# Shaping a minibinder against a Thermotogales DUF72 protein

The target is a DUF72 domain-containing protein from Thermotogales. Its site is built mostly from helices and loops, mixing aromatic side chains with serines and basic residues.

Target sequence: MKKMEEKEKRVTWFIGTSGFSFSDWVGTVYPDYIKSSEMFNYYWQNYGFNAVELNYTFYQMPSYRTIVSLLRKSPPGFKFAIKLHSSITHDGKIENIVDFIKNTIVIKQEGKMIGYLAQFPYVFKYSCEHVEFLKKIAEEITSEEIELFIEFRNSTWVKRDDVWLLLKEFSPYLHIVIVDLPKLPGLYPFNTEYNAKEDSTYIRLHGRNPKWFTADEKTRYDYNYSESELGEIASELFSLPSTKRFVFFNNCYCGQALKNALVFRTLVGGEKVGIFKIFRDQG

Starting binder, 64 residues in three helices: SQEEEDDLDLALIAGVENRMQAAGIDEPDPEAFSLVARLKKASDDGVSVEEHERLAARLTAQLQ

Structure prediction before any mutation:
Amino acid sequence: MKKMEEKEKRVTWFIGTSGFSFSDWVGTVYPDYIKSSEMFNYYWQNYGFNAVELNYTFYQMPSYRTIVSLLRKSPPGFKFAIKLHSSITHDGKIENIVDFIKNTIVIKQEGKMIGYLAQFPYVFKYSCEHVEFLKKIAEEITSEEIELFIEFRNSTWVKRDDVWLLLKEFSPYLHIVIVDLPKLPGLYPFNTEYNAKEDSTYIRLHGRNPKWFTADEKTRYDYNYSESELGEIASELFSLPSTKRFVFFNNCYCGQALKNALVFRTLVGGEKVGIFKIFRDQG
Amino acid sequence: SQEEEDDLDLALIAGVENRMQAAGIDEPDPEAFSLVARLKKASDDGVSVEEHERLAARLTAQLQ
């Protein structure tokens, strides 16, 4: 059995799930009596997660009021990644970034922001026009000193000099997300080459369901990672120079993402959110 | 009370997350991925230009 401990002494891990309030988590990872309004507290208080990726913001433009409610319920040391609204990444409406920042910048002001996740659709293939679009988004977001994590789905983005140039131009705020997806032709692969010189690493784990494109929509994310698979992923991340690592499980079907996040936290020696800090303040 | 208002906001988030999960759209276009995978496989398998163009046209239509 390999020991993974010594390379990670200086690394801070932020590990969680993509969302936290799914009804099929009731009776599986949340108690049968839980109310929707209690799920966020249960997520960090009972499981000790120190981060979450807000994905509801992709479907619904976040409001300032709702963001502040989340901040009030979050403990010291907790961090949020915020997925950009689909109008920006999928519809190309760059003008919507202004309101997105306005409503979410308070997370940064409270010291709880990881950054923004900009996930692009599969049809967003590499092209000079698309590189220019990425540059415009990066200019808007990084001018506020907000970190931007770009997720590609199309394999045409692998090994692009233009992407390296963008990373250099917007350093240290622009990053490429590492994704774990089924190995299917045309899909962006698990690729760490863009992360070799960066201090922050962001990874999303979507599951490896071999029926990804042919499964019904509810079961696409029905994948339970084995400990061996998680160990292999951890080993890839240990080889990177980053000192901050953000890990989000999106295989959310029936609480599997939560269970896998707990196993991964144990494998990498990640810390639970500030339970000792809470009790030290009382003492 | 502030706690009651915060609880309503958390319930709003849960509502959105559950609608996304029920619709299978935490990727907004899951059928597009199926068509794209089939398109790439067809290209790798050397399918005729005509069949490749048919698959590409279906993909484009489904991603708009």

Nobody has measured binding here: every structure and outcome comes from a prediction model. Each step is compared with the incumbent, the best design so far. Replaced residues are always the binder's, and the residues they contact are the target's.

## Step 1: F33→L

F33, in helix 2, has no stable target contact. F33→L is worth a look because it isn't predicted to move binding. The variant cannot be placed reliably, so leucine's contacts are unknown.

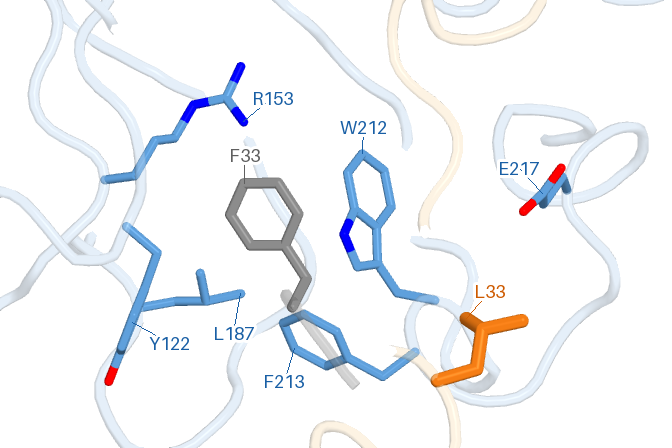
F33→L, old side chain gray and new orange, with target residues including Y122, W212 and F213 in blue. Here and below, any dashes link polar atoms that lie close in one sampled model; a bond that most other predictions lack is treated as absent in the text.

## Step 2: A37→I

A37, also in helix 2, holds no lasting contact. The model says A37→I leaves the interface about as strong. The binder shifts: I37 meets target F213, while binder P28 and A32 meet Y122, without any clear benefit.

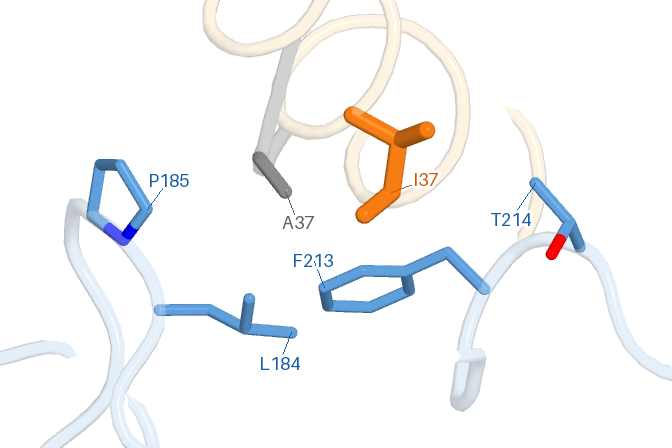
A37→I with target L184, P185, F213 and T214.

## Step 3: V36→M

V36 in helix 2 has no regular partner. Predicted affinity after V36→M stands level with the incumbent's. The pose moves, but methionine finds no partner either.

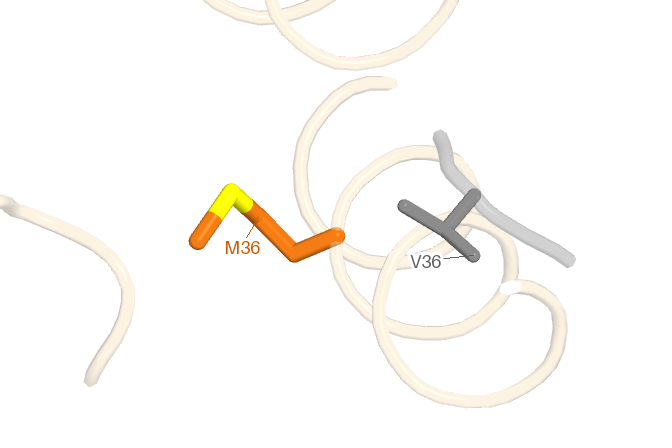
V36→M, with no target residue near enough to draw.

## Step 4: E17→F, E27→Q, F33→E

Helix 1's E17 lies against G19 and F22, hydrogen-bonding to the F20 and S21 backbone and the S21 side chain. Loop residue E27 and F33 lack stable contacts. Note that this set weakens predicted affinity. No dependable pose emerges. Phenylalanine cannot make glutamate's hydrogen bonds, a plausible but unisolated cause.

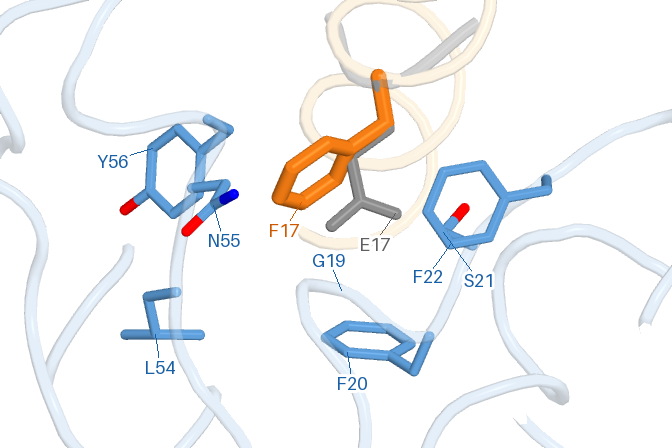
E17→F with target G19, F20, S21 and F22.

## Step 5: Q2→G, D6→R, K40→G

In helix 1, Q2 touches R72, while D6 salt-bridges R72 and hydrogen-bonds S69. K40 in helix 2 is unengaged. The trio deserves a look because it impairs modelled binding. Its placement is uncertain, but arginine could repel target R72, and glycines could loosen the helices.

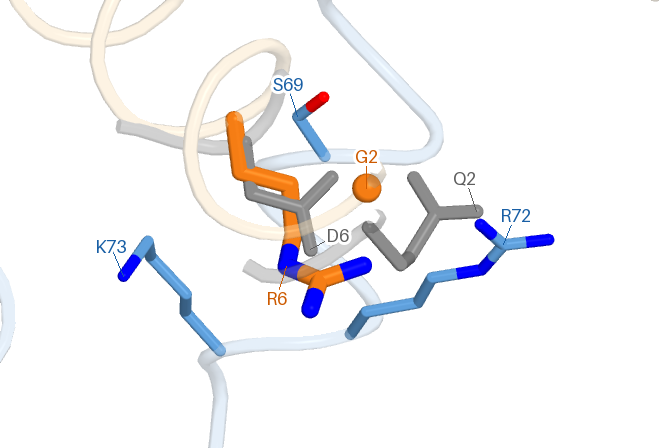
D6→R and Q2→G with target S69, R72 and K73.

## Step 6: S34→K

S34 in helix 2 makes no consistent contact. The model says S34→K leaves interface strength about unchanged. The binder repositions, with lysine still unpaired.

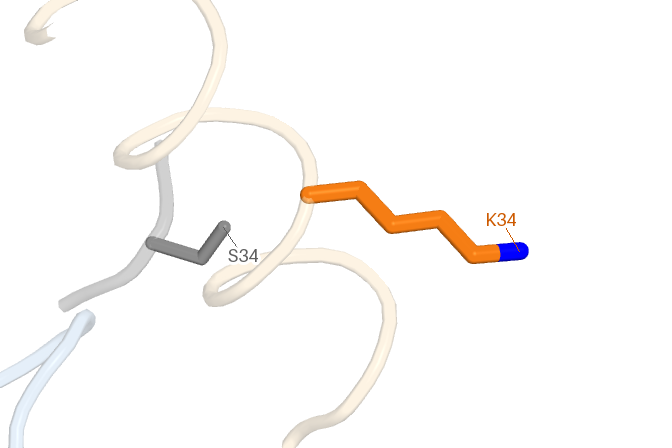
S34→K, with no target residue within drawing range.

## Step 7: A23→G, S34→E, Q62→E

A23, ending helix 1, grazes E217; S34 and helix 3's Q62 have no steady partners. Computed affinity stands about level with the incumbent's. The pose is unresolved, though these positions had little contact to lose.

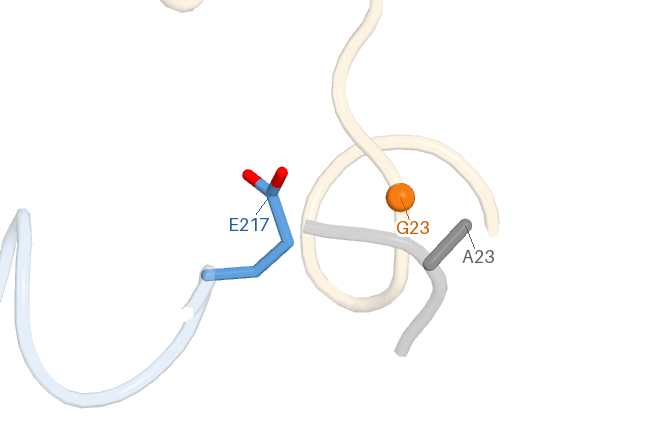
A23→G with target E217.

## Step 8: G24→H, D26→L, S34→M

In the loop, G24 brushes E217, and D26 rests against and hydrogen-bonds Y221. S34 is free. These replacements leave predicted affinity roughly as is. No trustworthy structure results, but the tie suggests that the Y221 bond matters little in this design.

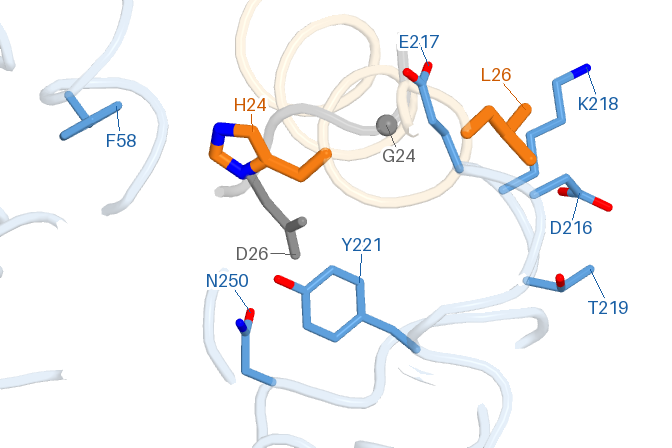
D26→L and G24→H with target E217, K218 and Y221.

## Step 9: S34→E

The unengaged S34 now becomes glutamate alone. S34→E merits a look because it doesn't move predicted binding either. In a shifted pose, the backbone of binder I25 bonds to Y59, while E34 gains no stable contact.

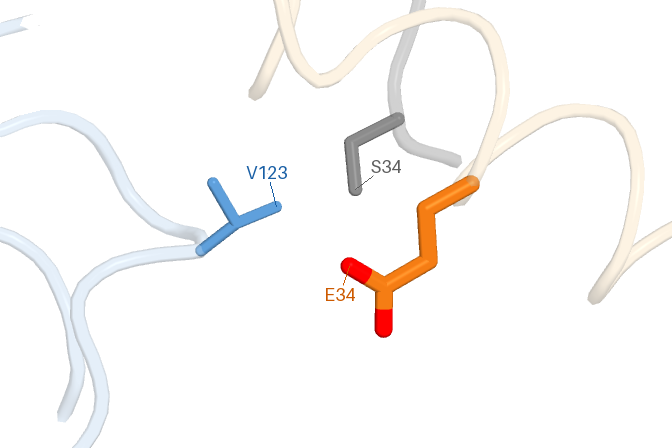
S34→E with target V123.

## Step 10: D7→T, L10→Y, L12→Q

Along helix 1, D7 touches S37 and salt-bridges K73, L10 nestles among F20, S37, F40, S69 and K73, and L12 skims Q60 and T66. The model says the set weakens the interface. Without a reliable pose, tyrosine crowding and the lost salt bridge are only candidate explanations.

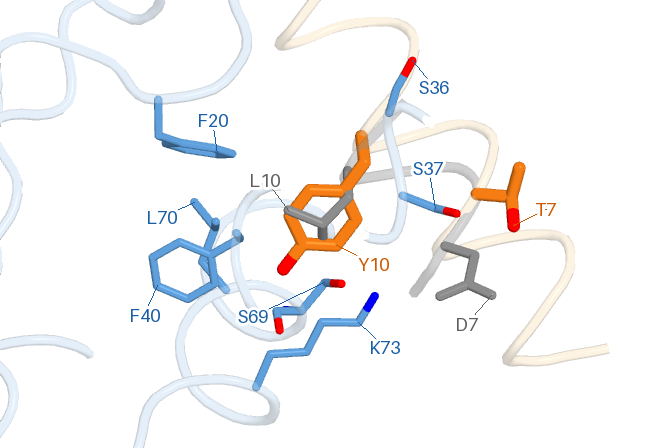
L10→Y and D7→T with target F20, S37, F40 and K73.

## Step 11: D6→F, D9→Y, Q21→I

D6 pairs with R72 and S69. Also in helix 1, D9 salt-bridges R65 and hydrogen-bonds T66 and S69, while Q21 touches F22 and bonds to D24. Predicted affinity falls below the incumbent's. The model settles on no clear pose; these bulky, uncharged replacements probably dismantle the polar network.

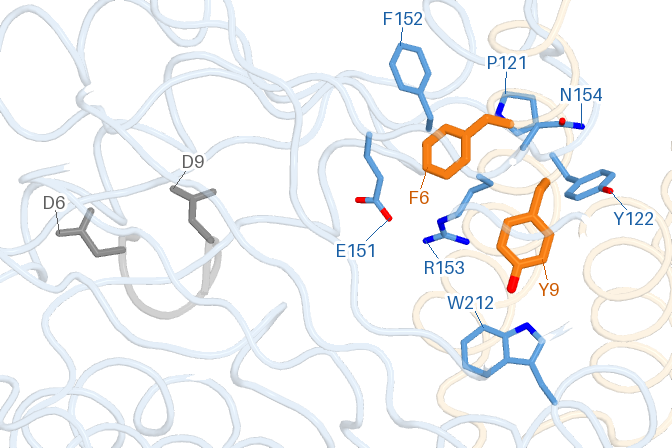
D9→Y and D6→F, overlaid on the earlier pose, with target Y122, R153 and W212.

## Step 12: I13→N, P30→D, F33→V

Helix 1's I13 sits against F20, Y56, T66 and L70; P30 and F33 in helix 2 lack firm contacts. Note that the combination weakens computed affinity. Its geometry is uncertain, but burying polar asparagine in that largely hydrophobic patch is likely costly.

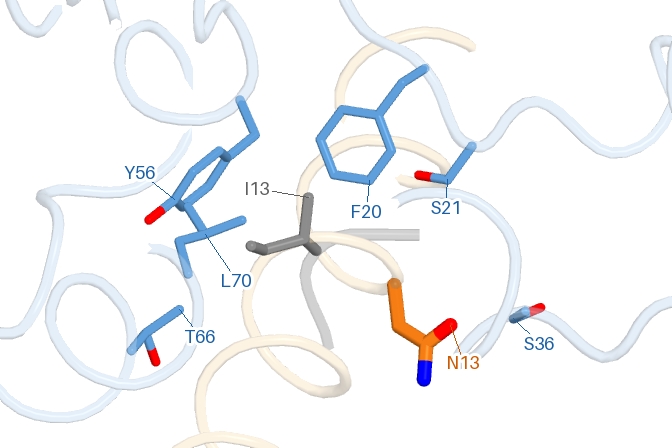
I13→N with target F20, Y56, T66 and L70.

## Step 13: N18→I, P30→E, S34→F

N18 in helix 1 hydrogen-bonds S21 and S23 and touches F22; P30 and S34 have no regular partners. This set is instructive because it impairs predicted binding. No pose is dependable. Losing the amide's hydrogen bonds may be responsible, though the other replacements could contribute.

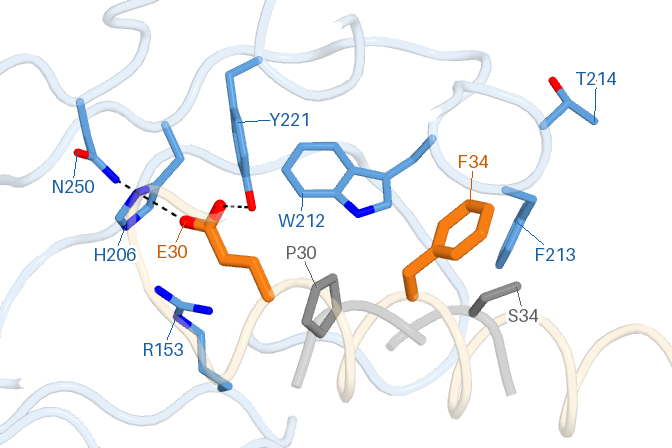
P30→E and S34→F with target R153, W212, F213 and Y221.

## Step 14: D7→A, L10→V, E17→D

All three side chains shorten: D7 pairs with K73, L10 contacts F20 and F40, and E17 bonds to F20 and S21. The model says this weakens the interface. It cannot place the variant confidently, but shorter side chains plausibly fail to reach these partners.

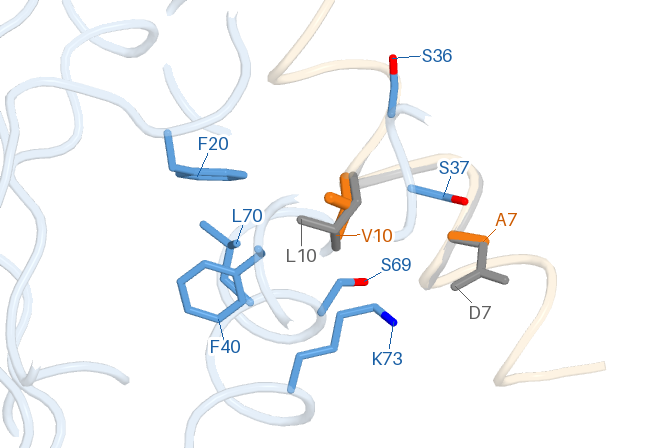
L10→V and D7→A with target F20, S37, F40 and K73.

## Step 15: L12→F, I25→L, D29→N

The incumbent is still the starting design, where L12 grazes Q60 and T66 and loop residues I25 and D29 lack stable contacts. Predicted affinity after these replacements stands far above the incumbent's, and all three carry forward.

F12 now rests on Q60, L25 lies against F22, Y221 and C252, and N29 just reaches Y59. Binder Q21 gains K218 and C252, and binder A23 gains Y59, while N18 loses its bond to the S21 backbone. Added hydrophobic packing is a likely reason, although no replacement can be credited individually.

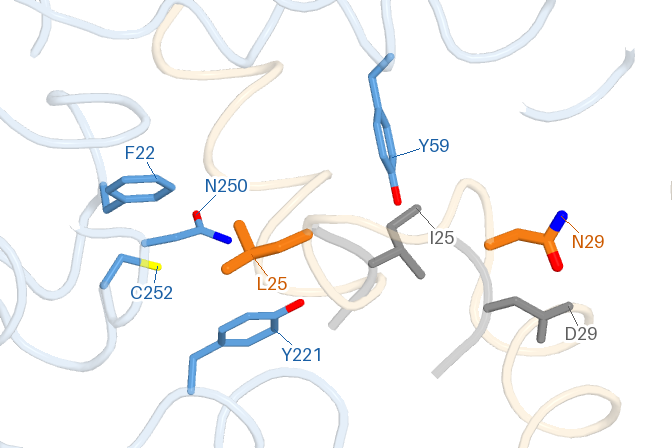
I25→L and D29→N with target F22, Y59, Y221 and C252.

## Step 16: E5→R

In the incumbent, helix 1's E5 salt-bridges R65. E5→R greatly improves predicted affinity, and the variant becomes the incumbent.

R5 lies against R65 despite their like charges. Binder F12 gains Y56, N18 regains its S21 backbone bond, and the G24 backbone bonds to Y59. Binder V16, M20 and A23 lose contact with Q60, Y56 and Y59, respectively. Arginines can stack, and the binder may seat better overall, but the local contacts don't explain so large a gain.

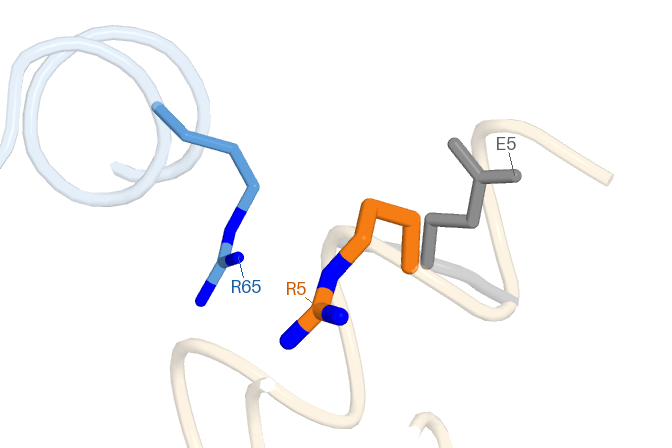
E5→R with target R65.

## Step 17: I13→M, D26→T, V36→Q

I13 still contacts F20, Y56, T66 and L70. D26 by now salt-bridges K83, R153 and R204 and hydrogen-bonds Q119 and N250, while V36 touches Y59. The set is worth a look because it sharply impairs predicted binding, so the incumbent stays. No reliable pose results. Removing the charge from that basic cluster is a likely cause, but altered packing at 13 or 36 may share the blame.

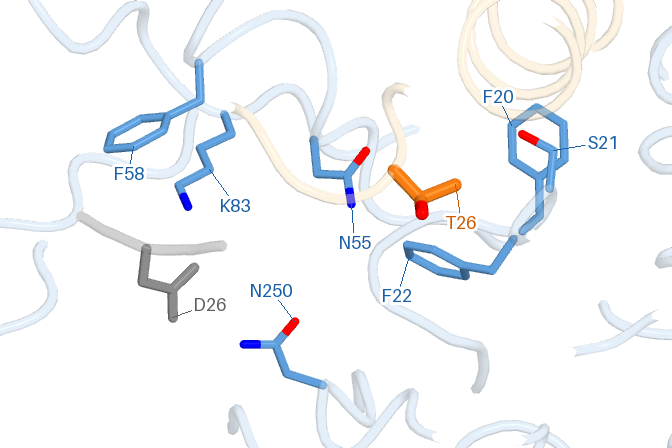
D26→T, overlaid on the earlier pose, with target F22, F58, K83 and N250.

## The overall best design

The best design carries L12→F, I25→L, D29→N and E5→R. It is predicted to bind far better than the start, with a confidently modelled interface.

Final sequence: SQEERDDLDLAFIAGVENRMQAAGLDEPNPEAFSLVARLKKASDDGVSVEEHERLAARLTAQLQ

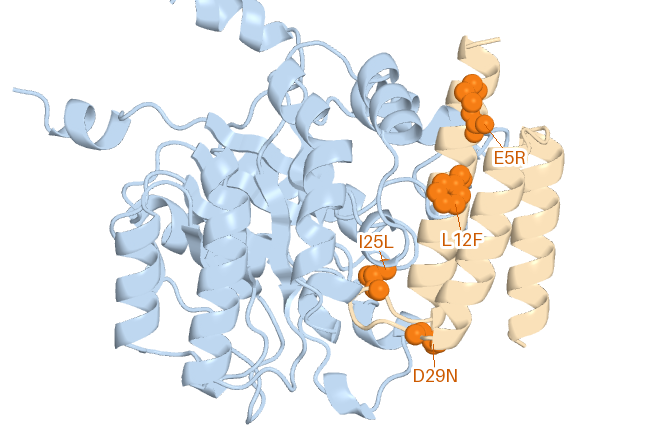
The final complex, target pale blue and binder pale orange, with side chains changed from the start as orange spheres.

## What this target wants

The predictions favor a first helix with a hydrophobic middle: binder L10, F12, I13, V16 and M20 cover target F20, F40, Y56 and Y59. Around it, they favor acids at binder 6, 7 and 9, facing R72, K73 and R65, and hydrogen-bonding side chains at 17, 18 and 21, facing the F20 to D24 stretch. At position 5, arginine beats glutamate, the only gain traced to a single replacement.

In the loop, the favored design has leucine at 25 against Y221 and C252, aspartate at 26 among K83, R153 and R204, and neutral asparagine at 29 beside Y59. Binder A32, F33 and V36 also end up on Y59, so early tolerance at 26, 33 and 36 may not hold in the final pose.

The predictions disfavor sets that strip helix 1's bonds at 6, 7, 9, 17 or 18, resize L10, make I13 polar or neutralize an engaged D26. Each warning comes from grouped replacements, so the individual costs remain inferences.